Mutating a minibinder against a GNAT family N-acetyltransferase

The target is a GNAT family N-acetyltransferase from Bacillota.

Target sequence: MITLKEITKDNFWDCIELTVSKDQEDFVTSNAISIAQSKVQPECIPLAIYHHDIMVGFVMYCLDVDDNEYWIYRFMIDEKYQNMGYGTQALEQVIERIKEDKTHHNIFVGAHRDGEVAINLYKNFGFEFNGQIFGHEHVMVLTY

Starting minibinder: MRFRIYFYDDAGTEYSVSEVMAQAGNEEVRRYIRRARRLAMNGRAPDPYIRLSLSQLEAAIRAR

Computed backbone of the complex, before any changes:
Amino acid sequence: MITLKEITKDNFWDCIELTVSKDQEDFVTSNAISIAQSKVQPECIPLAIYHHDIMVGFVMYCLDVDDNEYWIYRFMIDEKYQNMGYGTQALEQVIERIKEDKTHHNIFVGAHRDGEVAINLYKNFGFEFNGQIFGHEHVMVLTY
Amino acid sequence: MRFRIYFYDDAGTEYSVSEVMAQAGNEEVRRYIRRARRLAMNGRAPDPYIRLSLSQLEAAIRAR
Repeated sequence: MITLKEITKDNFWDCIELTVSKDQEDFVTSNAISIAQSKVQPECIPLAIYHHDIMVGFVMYCLDVDDNEYWIYRFMIDEKYQNMGYGTQALEQVIERIKEDKTHHNIFVGAHRDGEVAINLYKNFGFEFNGQIFGHEHVMVLTY
Repeated sequence: MRFRIYFYDDAGTEYSVSEVMAQAGNEEVRRYIRRARRLAMNGRAPDPYIRLSLSQLEAAIRAR
């Protein structure tokens, strides 16, 4: 069972110690930086991903003030817990939270052009590239 | 950690943000940069740069 929990003083250090493989380190922002970003951008909602009582990952989504659209800006599963379906389950729950806002119909993500695993995961949910590119980040959109 | 931004064309020539703003308009360039910063997973030392393509900027402006 995957649950999404707020970042608190009791789980913060566990969250910033989550790691990805050396191959992914250049693609993934430190969770400490993402949590700090949410302090100055309160529309960004950082969440720890739990399988039962074990923290397995981190996600941050945002109703962005520049375009009034939902973006999933950060999404990672600790390397010890990858390939166990936790990414799929966590993404399901984030998407369902965003869909509770019936006034919006799109969810945006950025995918690193070399991040085939993430791209395939997003495609399985119905995300499609929309042609926008920001450096190495290719934008994908889920419309519902 | 420094998040320096520059643009490049297809030939690899680098342009400052100021040079690009003179051509593409200040507000459109600022908006593009803000999105790039939010997406770029900025904060990974030792790479302090966000490198942006002029053709990608132009495409983003046209899509608006």

Every structure and binding outcome here comes from computational prediction, and none has been measured.

Round 1 tries R35K+A36V+G43R on the starting design, and the predicted effect is stronger binding. In the binder's second helix, Lys35 does what arginine did: it forms salt bridges with target Asp64 and Asp67, lies against Trp71 and Phe134, and hydrogen bonds to Tyr73. Binder Val36 keeps alanine's contact with target Phe134 and adds Gly135, while loop residue Arg43 rests on target Ile33, which glycine only grazed. Fuller packing may explain the gain, though no mutation is tested alone. This variant becomes the baseline, the design that further mutations build on.

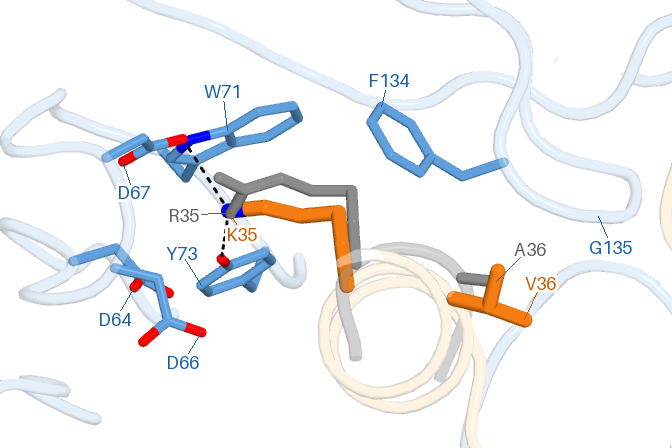
R35K+A36V near target Asp64, Asp67, Trp71 and Phe134, with old side chains gray, new ones orange and target residues blue. The close-ups each come from a single predicted structure, whose polar contacts are dashed; a bond that most other predictions lack is treated as absent in the text.

Round 2 makes Y32F+L52H+Q56M, following which the binder is predicted to hold the target far less tightly. Binder Phe32 still touches target Phe134 but lacks the hydroxyl that bonded to the Ile133 backbone. In the binder's third helix, Met56 loses glutamine's bond to that same backbone, and strand residue His52 finds no stable partner. The pose shifts, plausibly because those polar anchors are gone.

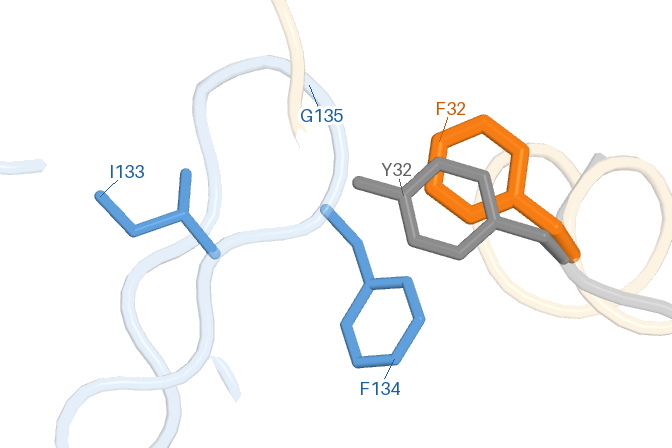
Y32F beside target Ile133, Phe134 and Gly135.

In round 3, the R34H+R38Y+A40Y variant is expected to bind far worse. Binder His34 replaces a salt bridge to target Asp66 with a hydrogen bond. Binder Tyr38 keeps arginine's contacts with target Gln41 and Tyr73 but loses its salt bridges to Asp64 and Asp66, and binder residue 40 moves from target Glu137 to His136. Lost charge pairing and added bulk could both contribute.

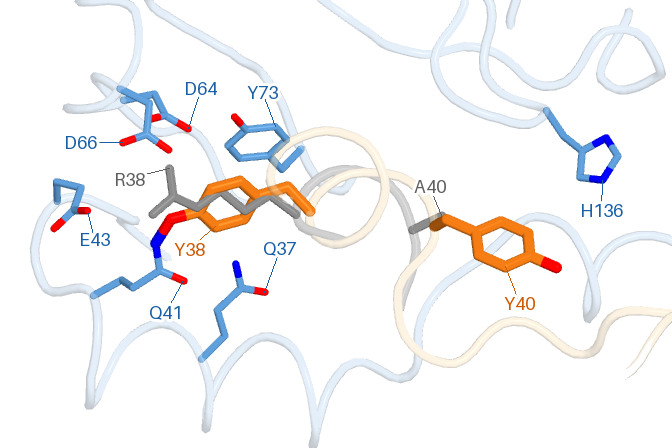
R38Y+A40Y among target Gln41, Asp64, Asp66, Tyr73 and His136.

For round 4's K35R+Q56L variant, binding is expected to be weaker than the baseline's. The binder sits differently, with its Arg35 merely touching target Asp66 and Asp67, and its Leu56 leaving target Ile133 for Asn130 and Gln132. Arg35 made salt bridges in the starting design, so suspicion falls on the leucine side chain, which cannot hydrogen bond, or on the combination.

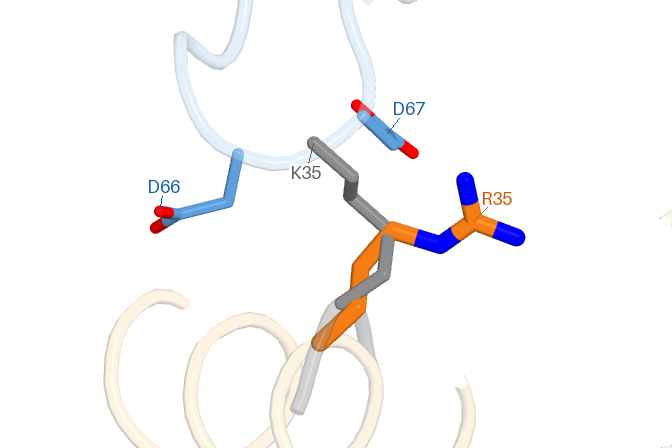
K35R by target Asp66 and Asp67, with the old binder superimposed on the new pose.

In round 5, the predicted effect of Y32S+K35W+Q56Y is that binding gets much weaker. The variant cannot be placed reliably, so its contacts are unknown. The replaced residues supplied hydrogen bonds to the backbone of target Ile133 and a positive charge for Asp64 and Asp67, and changing them together may remove too much support.

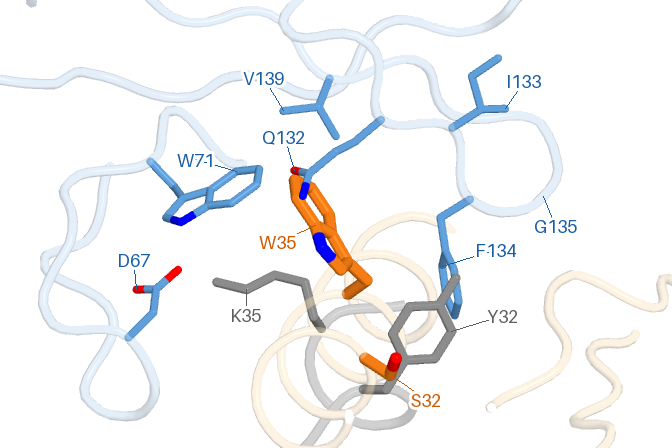
K35W+Y32S with target Asp67, Trp71, Ile133 and Phe134.

Following R37D+R38N+L52T in round 6, the binder is expected to bind less tightly. Its Asn38 hydrogen bonds to target Gln37 and Asp64 but, being neutral, cannot keep arginine's salt bridges. Binder positions 37 and 52 have little contact before or after. Binder Tyr32 and Gln56 also lose their bonds to target Ile133, so the cost may be spread across the interface.

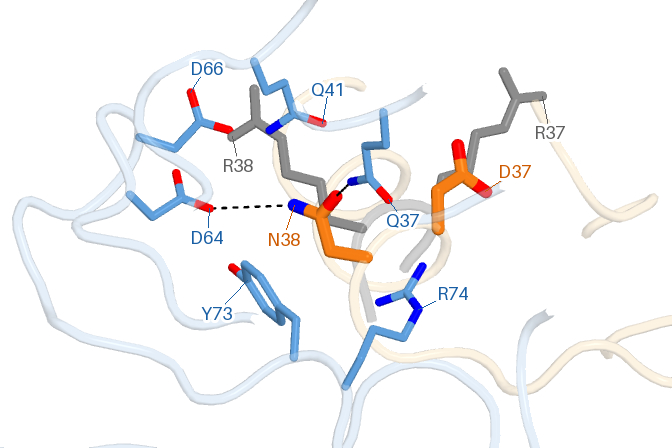
R38N+R37D near target Gln37, Asp64, Tyr73 and Arg74.

Round 7's R38M+A40Q variant is predicted to bind about as well as the baseline, which stays in place. Binder Met38 lies against target Gln37 and Tyr73 and keeps the backbone hydrogen bond to Arg74, while binder Gln40 gives up alanine's contact with target Glu137. The salt bridges of binder Arg38 thus seem dispensable here, perhaps because a long, flexible side chain can compensate through packing.

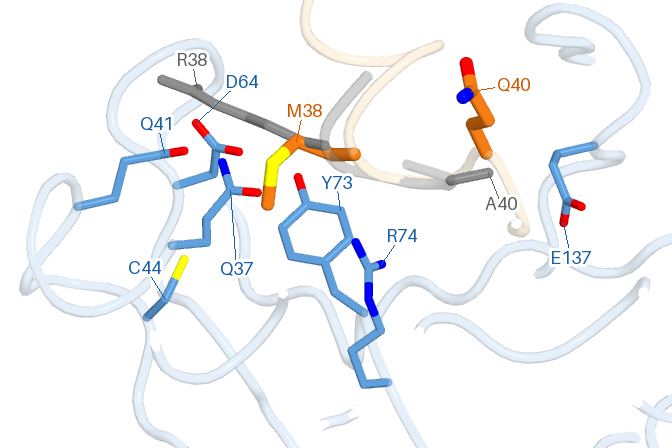
R38M+A40Q with target Gln37, Tyr73, Arg74 and Glu137.

Round 8 tests R38Q+R43D+R64P, for which binding is expected to be weaker. Binder Gln38 hydrogen bonds to target Gln37 and stays on Tyr73, without the salt bridges. Binder Asp43 loses contact with target Ile33, and the binder's terminal Pro64 loses arginine's bond to the backbone of target Asp66. The bond from binder Gln56 to target Ile133 also disappears, leaving no single loss to blame.

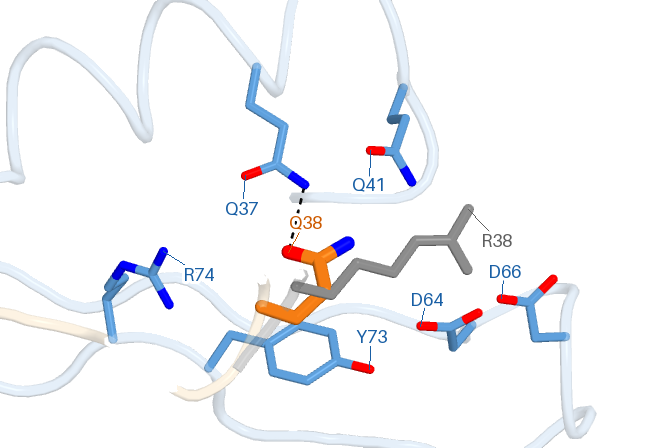
R38Q among target Gln37, Gln41, Asp64, Asp66 and Tyr73.

In round 9, R34K+L52I is predicted to weaken binding. Locally little is lost: binder Lys34 keeps the salt bridge to target Asp66, and binder Ile52 settles against target Gly135. Yet the pose shifts, and binder Tyr32 and Gln56 both lose their bonds to target Ile133. Even conservative mutations can apparently disturb contacts elsewhere.

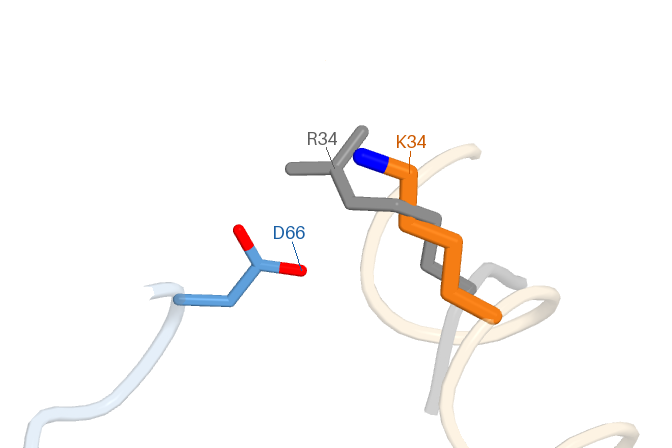
R34K beside target Asp66.

Following Q56D+A59N in round 10, the binder is predicted to bind more tightly. Its Asp56 still touches target Ile133 but gives up the backbone hydrogen bond, so that bond is not essential. Binder Asn59 brushes target Gln132, where alanine had no lasting contact, and binder Ala63 now rests on Gln132 too. The third helix may sit better, though these small changes explain little. This variant becomes the baseline.

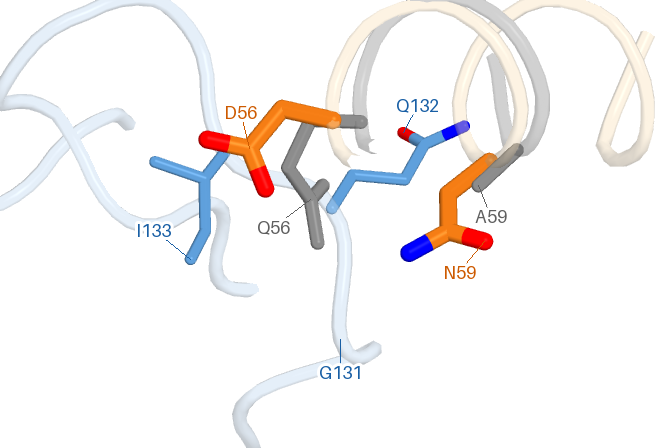
Q56D+A59N along target Gly131, Gln132 and Ile133.

In round 11, the R34I+K35L+M41A variant is computed to bind far worse. No dependable arrangement of the complex emerges. Binder Arg34 and Lys35 had paired with the target's acidic patch of Asp64, Asp66 and Asp67, and hydrophobic replacements would leave those carboxylates poorly matched. Binder Met41 had bonded to target Thr29 through its backbone, which alanine could also do.

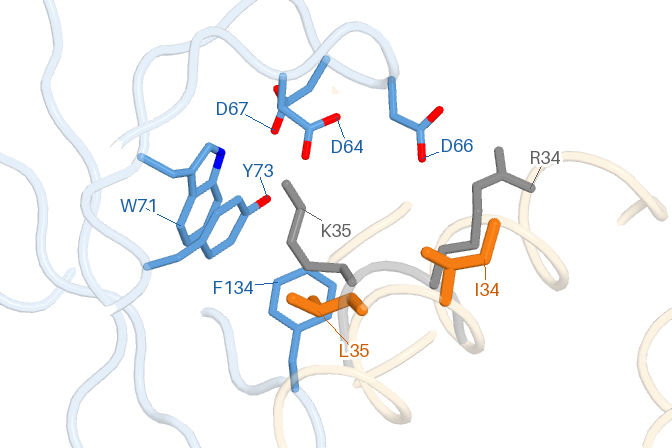
K35L+R34I overlaid on the earlier design's pose, near target Asp64, Asp66, Asp67 and Trp71.

For L39I+D56E in round 12, the expected binding is much weaker than the baseline's. Binder Ile39 meets the same target residues as leucine did (Trp71, Tyr73, Phe134 and Glu137), and binder Glu56 stays on target Ile133. Only the contact between binder Ala63 and target Gln132 goes, which hardly explains so large a drop. Beta-branched isoleucine may suit this helical site poorly, but its effect cannot be separated from the glutamate's.

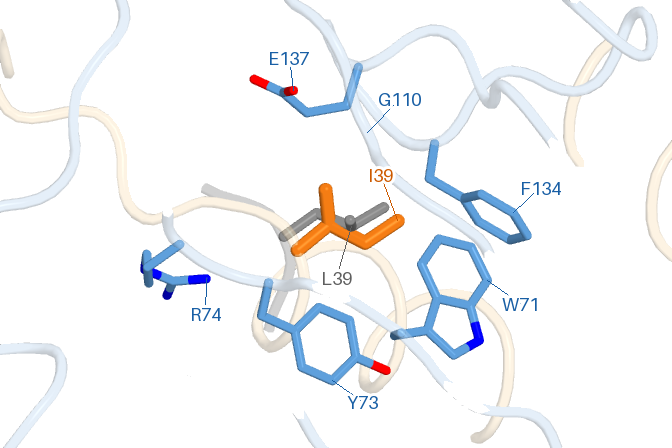
L39I among target Trp71, Tyr73, Phe134 and Glu137.

Round 13 tries M41F+Y49R, and predicted binding gets neither stronger nor weaker. Binder Phe41 keeps the backbone bond to target Thr29 and adds packing against Ile33, while binder Ala63 leaves target Gln132. Binder position 49, in a strand, has no stable partner with either side chain. The baseline is kept.

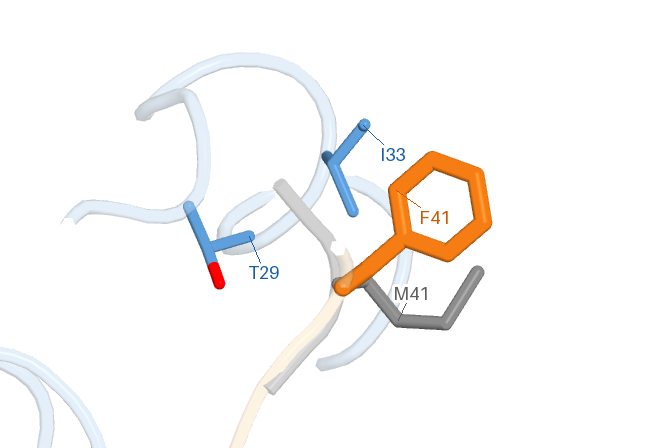
M41F next to target Thr29 and Ile33.

Following L39M+A40Y+M41S in round 14, the binder is predicted to bind about as tightly as the baseline. Its Met39 retains leucine's partners, and its Ser41 retains the backbone bond to target Thr29. Binder Tyr40 reaches beyond target Glu137 to Asp26 and Phe27, bonding to the Asp26 backbone. The added contacts bring no clear net gain, and these mutations are not carried forward.

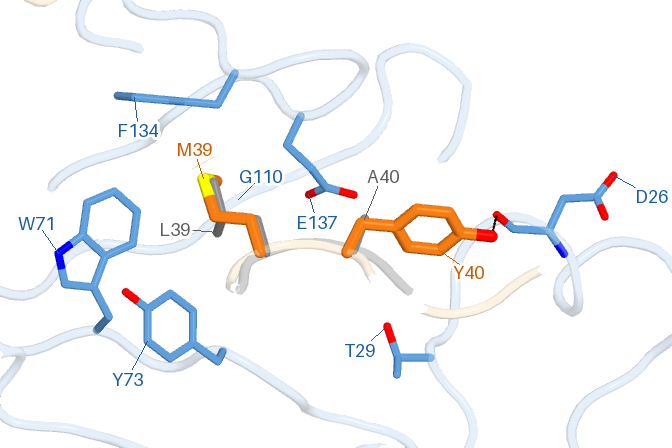
L39M+A40Y with target Asp26, Trp71, Tyr73, Phe134 and Glu137.

Round 15's M41A+R44D+P46E variant is predicted to bind the target better. Binder Ala41 preserves the backbone bond to target Thr29. The binder's Asp44 and Glu46, also loop residues, make no lasting contact, and their predecessors made little or none. Farther away, binder Asn59 gains a hydrogen bond to the backbone of target Gly131. The mutated residues' own contacts do not explain the gain, which may be indirect. This variant becomes the baseline.

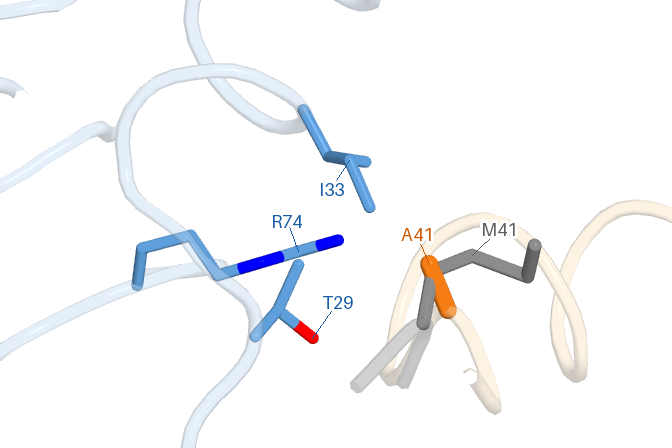
M41A near target Thr29, Ile33 and Arg74.

For round 16's Y6F+A63L variant, binding is expected to be on par with the baseline's. Binder Leu63 lies against target Gly131 and Gln132, where alanine only skimmed Gln132, and binder Ala60 gains a backbone bond to that glutamine. Binder position 6 stays out of the interface. The extra contact seems to add little, and the baseline stands.

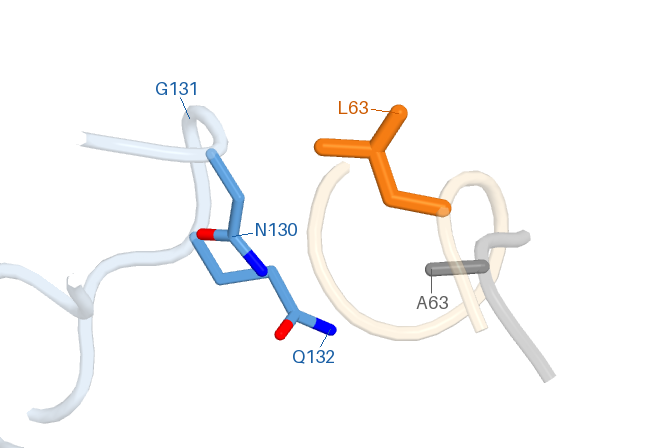
A63L beside target Asn130, Gly131 and Gln132.

The best design overall comes from round 15. It carries R35K+A36V+M41A+G43R+R44D+P46E+Q56D+A59N and is predicted to bind far better than the start, with a confidently modelled interface.

Final sequence: MRFRIYFYDDAGTEYSVSEVMAQAGNEEVRRYIRKVRRLAANRDAEDPYIRLSLSDLENAIRAR

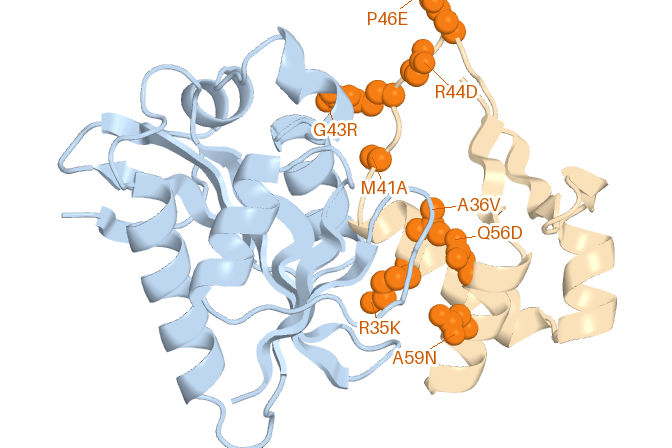
The whole final complex, with the target pale blue, the binder pale orange and side chains that differ from the start as orange spheres.

The predictions favor a binder whose second helix serves both the target's acidic patch (Asp64, Asp66, Asp67) and its aromatic surface (Trp71, Tyr73, Phe134). On the binder, that means positive Arg34 and Lys35, a compact hydrophobic Val36, and Tyr32 with its hydroxyl on the target backbone. Binder position 38 suits a long, flexible arginine or methionine, and position 39 suits leucine or methionine.

Around this core, binder position 41 bonds through its backbone and accepts varied side chains. In the binder's third helix, the predictions favor short polar Asp56 and Asn59 along the target loop from Gly131 to Ile133, with binder Ala60 against target Phe134.

Because mutations came in groups, the warnings are inferences. The predictions argue against hydrophobic replacements for binder Lys35, losing Tyr32, tyrosine or amide side chains at 38, isoleucine at 39 together with glutamate at 56, and changes that pull the binder away from target Ile133.